Biochemist: The target is a cysteine dioxygenase family protein from a Planctomycetota bacterium.

Target sequence: MEYTLEKFIEDSRMAAAEYPEFPDVVSVLAPKMMKLLQGSRDFLKPEHFNDDPHHYARNAVFVCPEDGISLFTMVWNPGQWTPVHDHGTWGVVGVVKGALEERNFIRIDDRSKDDEGIVLKRGGVSILHENSVTTFVPNPDHIHKTGVPDTREQTVTLHLYGREMNDYYCYNVATGRRAHVQVSYRDTSVSGT

Starting minibinder: MRYRVKAYLFRDDGNFRVIFIFYDDDGDDMPPFLISFYFSDPVNIEELLEEFFRAFEEWFEEF

All structures and outcomes here are predictions, not measurements.

Is proline in place of the binder's Phe56 worth keeping?

Structural biologist: No, predicted binding declines sharply. Phe56, in the binder's helix, rests against target Val125, and the variant has no reliable placement. Proline removes the aromatic ring and probably distorts the helix.

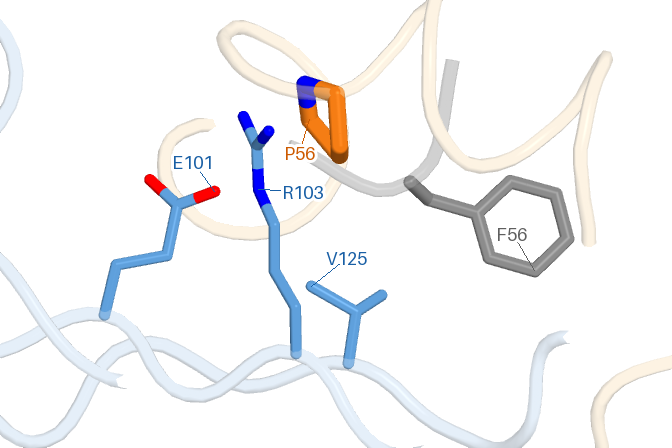
Proline in place of Phe56, overlaid on the earlier pose near target Glu101, Arg103 and Val125, with the old side chain gray, the new orange and target residues blue. Dashes in these pictures mark polar contacts in a single prediction; a bond that most other predictions lack is treated as absent in the text.

Biochemist: How would you categorise glutamate in place of Phe22 with tyrosine in place of Trp59?

Structural biologist: Strongly affinity-reducing, as modelled. Phe22, on the second strand, covers target Gly124 and Val125, whereas glutamate finds no lasting partner. At loop position 59, tyrosine loses target Phe105 and changes the hydrogen bonds to the target's backbone. The binder shifts, and neither swap can be blamed alone.

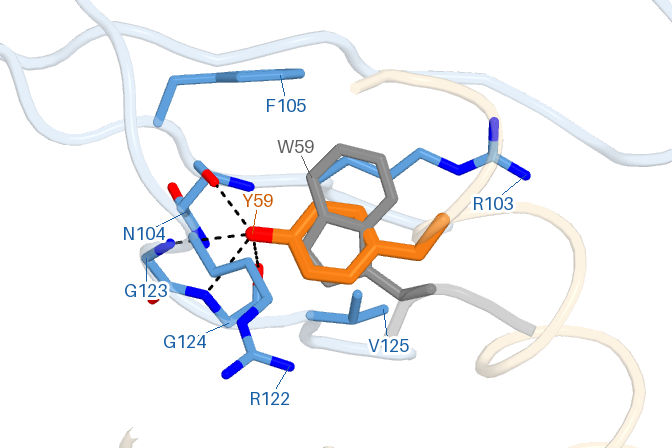
Tyrosine in place of Trp59, near target Arg103, Phe105 and Arg122.

Biochemist: Does methionine in place of Phe33 make a better or worse binder?

Structural biologist: A far worse one, by prediction. Phe33, on the third strand, nestles against target Asn104, Ile106, Gly123 and Gly124. Methionine leaves the docking uncertain, suggesting that hydrophobicity alone is insufficient here.

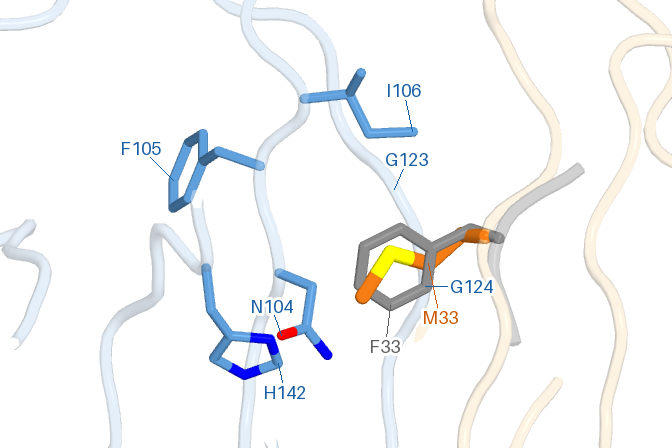
Methionine in place of Phe33, near target Asn104 and Ile106.

Biochemist: With serine in place of Ile35, is binding stronger or weaker?

Structural biologist: It is predicted to be much weaker. Ile35, also on the third strand, lies along target Gly124, Val125 and Ser126. No dependable arrangement emerges with serine, perhaps because it is too small and polar to replace that packing.

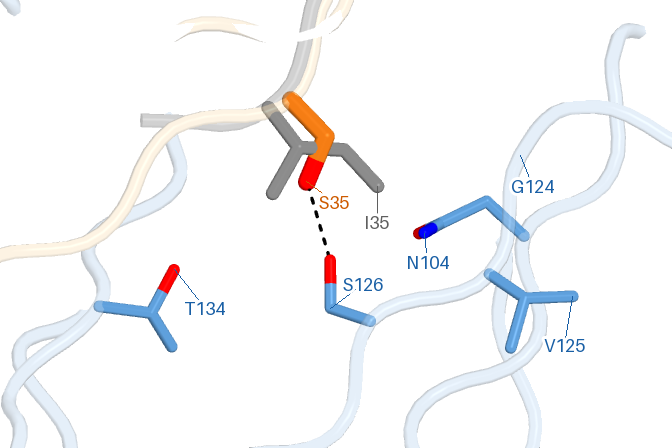
Serine in place of Ile35, near target Gly124, Val125 and Ser126.

Biochemist: Would phenylalanine in place of Leu48 be worth adopting?

Structural biologist: No, computed binding falls steeply. Leu48 meets target His129 from the helix. The bulkier ring may not fit, though the variant's position is too uncertain to tell.

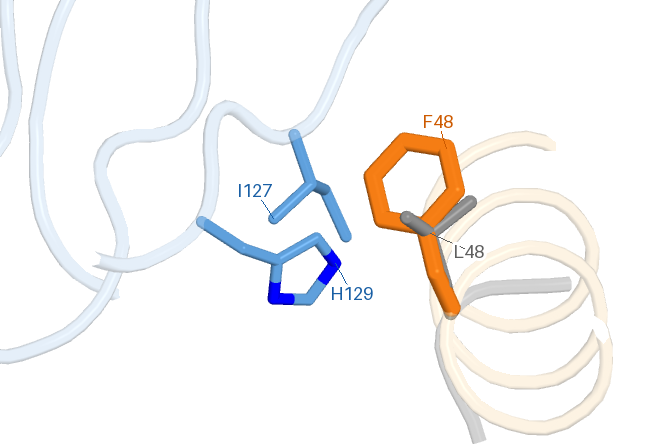
Phenylalanine in place of Leu48, overlaid on the earlier pose near target Ile127 and His129.

Biochemist: Which category fits tryptophan in place of Phe33?

Structural biologist: Heavily affinity-reducing, in the prediction. The fit against target Asn104 and Ile106 gives way to an unsettled complex. Taken with methionine, this suggests the site prefers phenylalanine's particular size and shape.

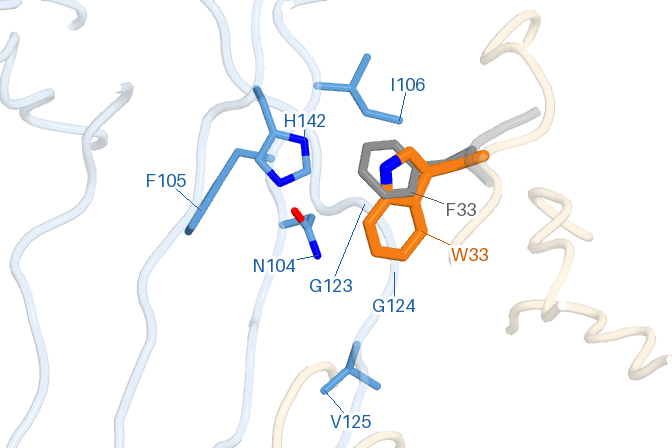
Tryptophan in place of Phe33, near target Asn104, Ile106 and His142.

Biochemist: Is the binder better or worse with glutamine in place of Phe60?

Structural biologist: Far better, as predicted, and this becomes the working design. Loop residue Phe60 touches target Gly123, while glutamine has no consistent contact. Elsewhere, binder Phe37 and Glu51 gain target Ile127, binder Phe52 gains target Ser126, and binder Ile35 loses its packing. Removing the ring may let the interface settle differently.

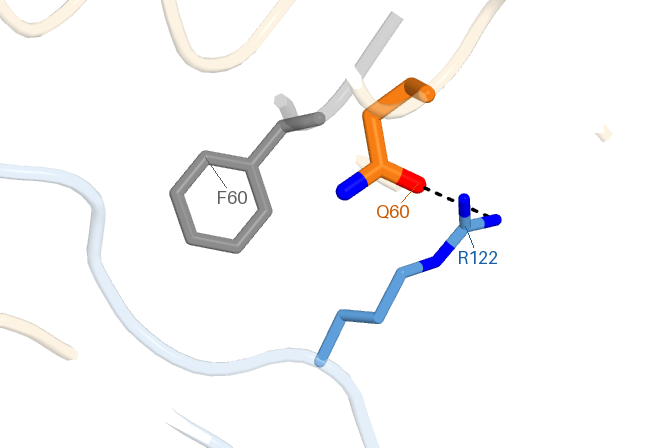
Glutamine in place of Phe60 near target Arg122, with the old binder overlaid on the new pose.

Biochemist: Does leucine in place of Ala55 strengthen or weaken that working design?

Structural biologist: It weakens predicted binding. Ala55, in the helix, touches target Val125. Leucine also reaches target Glu101 and Ile127, but binder Phe52 loses its contact with that valine, so the extra bulk may crowd out a useful neighbour.

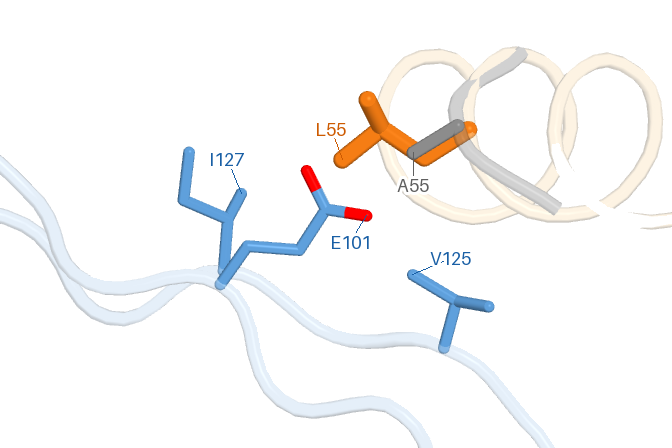
Leucine in place of Ala55, near target Glu101, Val125 and Ile127.

Biochemist: Is threonine in place of Ser40 a swap to keep?

Structural biologist: No, expected binding drops greatly. Ser40, in a loop, only grazes target Met34, yet with threonine the binder cannot be placed reliably. The contacts don't explain so large an effect.

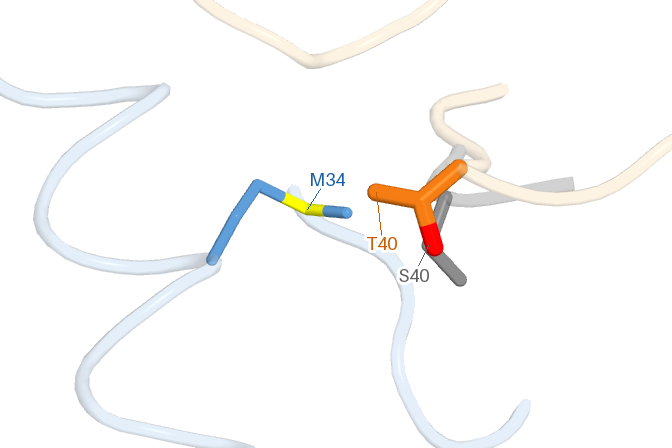
Threonine in place of Ser40, overlaid on the earlier pose near target Met34.

Biochemist: How do you classify lysine in place of Phe33 with glutamate in place of Gln60?

Structural biologist: As severely reducing modelled affinity. In the working design, Phe33 contacts target Asn104, Ile106 and His142, while binder Gln60 has no regular partner. The variant's docking is unresolved. A charge may suit the ring's site poorly, but this round doesn't separate the swaps.

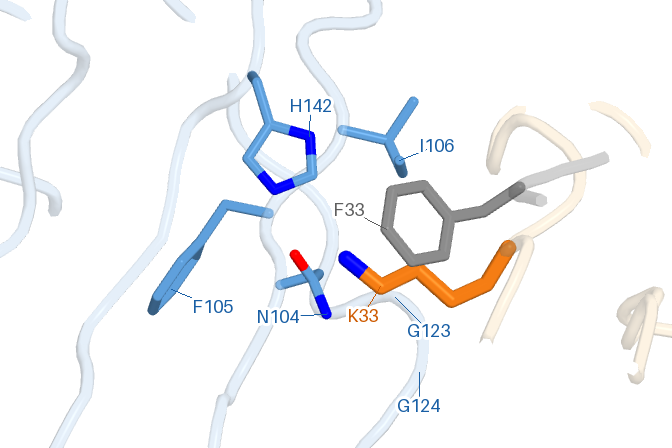
Lysine in place of Phe33, overlaid on the earlier pose near target Asn104, Ile106 and His142.

Biochemist: Histidine in place of Phe33 with glutamate in place of Leu48: better or worse?

Structural biologist: Far worse in the prediction, with no trustworthy placement. Histidine offers a smaller, more polar ring where Phe33 meets target Ile106. Binder Leu48 now only brushes target His129, but its replacement could contribute too.

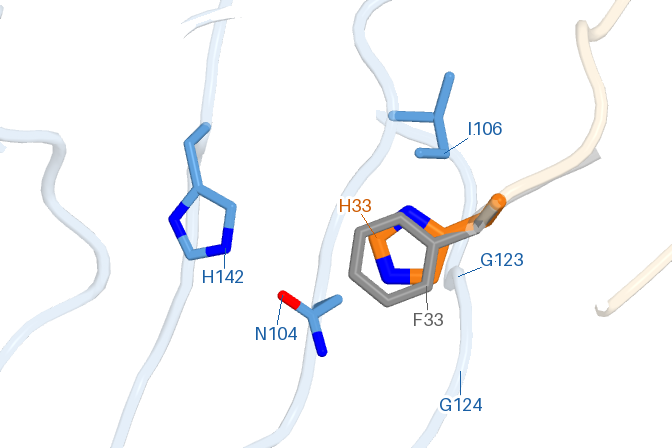
Histidine in place of Phe33, near target Asn104, Ile106 and His142.

Biochemist: Would tyrosine in place of Phe37 give a stronger or weaker binder?

Structural biologist: Neither; predicted binding is comparable, so the working design stays. Phe37, on the third strand, lies against target Ser126, Ile127, Leu128 and Thr134. Tyrosine keeps part of that packing and hydrogen-bonds to the backbone of target Ile127 and His129. However, binder Asp24 loses its salt bridge to target Lys121, and binder Phe39 loses target Ser132. Gains and losses may cancel.

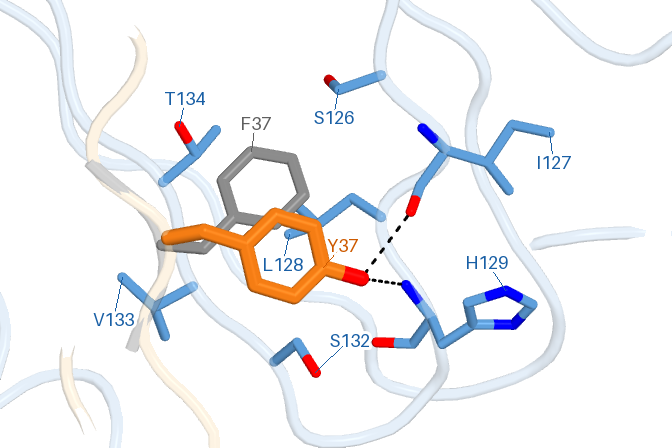
Tyrosine in place of Phe37, near target Ile127, Leu128 and His129.

Biochemist: Does leucine in place of Phe52 deserve keeping?

Structural biologist: No, modelled binding declines steeply. From the helix, Phe52 spans target Val125, Ser126 and Ile127. Leucine holds none of them steadily and the binder shifts, suggesting that the ring's reach helps set its position.

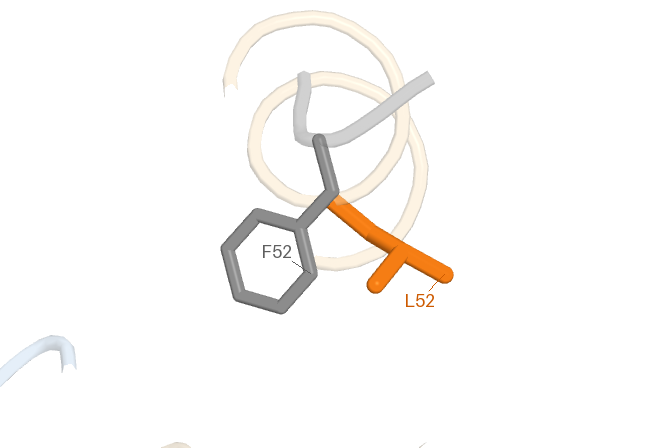
Leucine in place of Phe52, with the old binder overlaid on the new pose.

Biochemist: Categorise leucine in place of both Tyr3 and Ser36.

Structural biologist: Affinity-enhancing, by prediction, and both join the working design. Position 3, on the first strand, trades a glancing contact with target Val125 for equally light ones with Gly123 and Gly124. Position 36, on the third, keeps its backbone hydrogen bond to target Thr134. The salt bridge from binder Asp24 to target Lys121 disappears. These contacts don't explain the gain, and neither swap earns separate credit.

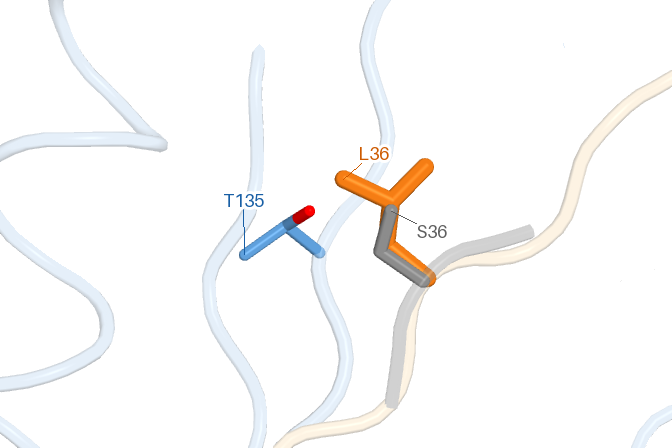
Leucine in place of Ser36, near target Thr135.

Biochemist: Does tyrosine in place of Phe22 leave this binder better or worse?

Structural biologist: Worse, as computed. The ring still meets target Gly124, but packing against target Val125 gives way to a hydrogen bond to its backbone. Nonpolar contact seems preferable here, even though binder Asp24 regains its salt bridge.

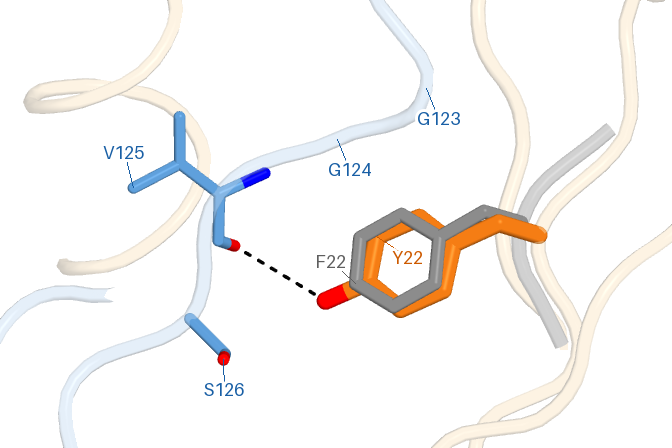
Tyrosine in place of Phe22, near target Gly124 and Val125.

Biochemist: With proline in place of Ser40 and glutamate in place of Trp59, is binding stronger or weaker?

Structural biologist: Much weaker, according to the prediction. Proline sits closer against target Met34 and Asn131 and adds Ser132. But where binder Trp59 covers target Arg103, Phe105, Arg122 and Val125, glutamate merely skims Arg122. Losing the broad ring is a plausible cause, although it isn't isolated.

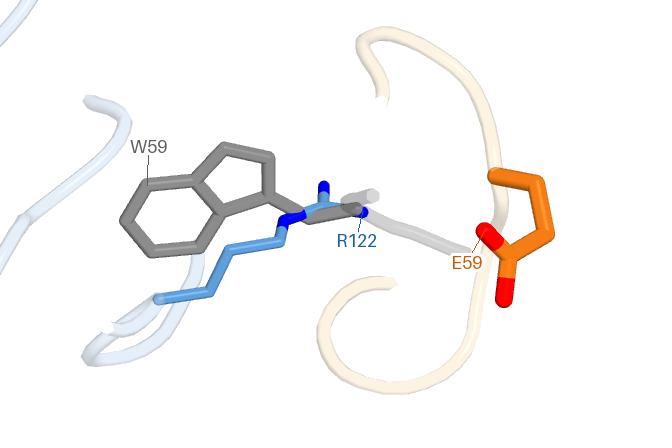
Glutamate in place of Trp59 near target Arg122, with the old binder overlaid on the new pose.

Biochemist: Would you keep tyrosine in place of Phe37 with phenylalanine in place of Glu51?

Structural biologist: No, predicted binding falls sharply, leaving no clear docking. Glu51, in the helix, rests on target Ile127 and hydrogen-bonds to His129, a bond phenylalanine's side chain cannot make. Since the tyrosine alone is about neutral in an earlier working design, suspicion falls on position 51 or the combination.

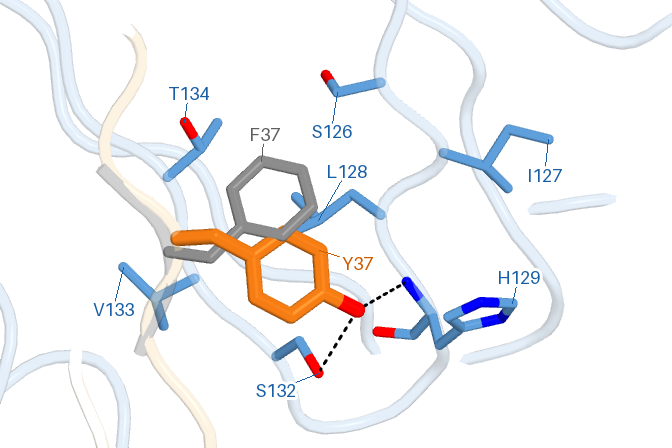
Tyrosine in place of Phe37, near target Ile127, His129 and Thr134.

Biochemist: Which design comes out best overall?

Structural biologist: The one with glutamine in place of Phe60 and leucine in place of Tyr3 and Ser36. It is predicted to bind far better than the start, with a confidently modelled interface.

Final sequence: MRLRVKAYLFRDDGNFRVIFIFYDDDGDDMPPFLILFYFSDPVNIEELLEEFFRAFEEWQEEF

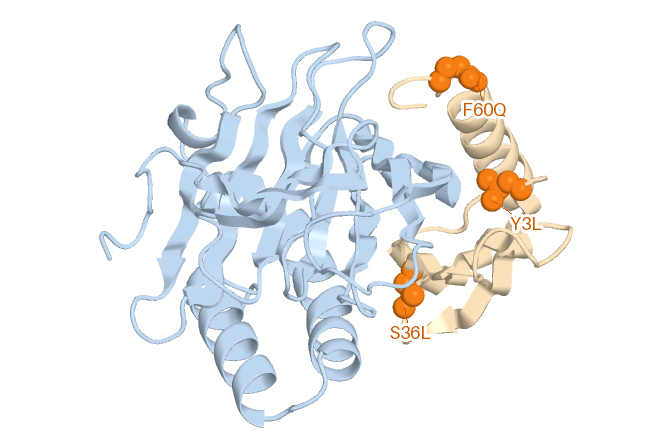
The final complex, with the target pale blue, the binder pale orange and the changed side chains as orange spheres.

Biochemist: What does this target want from a binder?

Structural biologist: The predictions favor aromatic packing along the target's strands. That means phenylalanine at binder positions 22, 37, 52 and 56 over the stretch from target Gly124 to Leu128, binder Phe33 against target Asn104 and Ile106, and binder Trp59 and Phe63 by target Phe105 and Arg122.

Polar contacts complete the modelled interface. The backbones of binder Leu36 and Tyr38 hydrogen-bond to target Thr134 and Val133 respectively, binder Glu51 bonds to target His129, and binder Glu61 and Glu62 form salt bridges with target Lys145.

The predictions also favor glutamine at binder position 60, the leucine pair at 3 and 36, a small residue at 55, and leaving Ile35, Ser40 and Leu48 alone. They argue against proline in the helix, against resizing or charging the central rings, and against assuming that an added contact makes a better binder.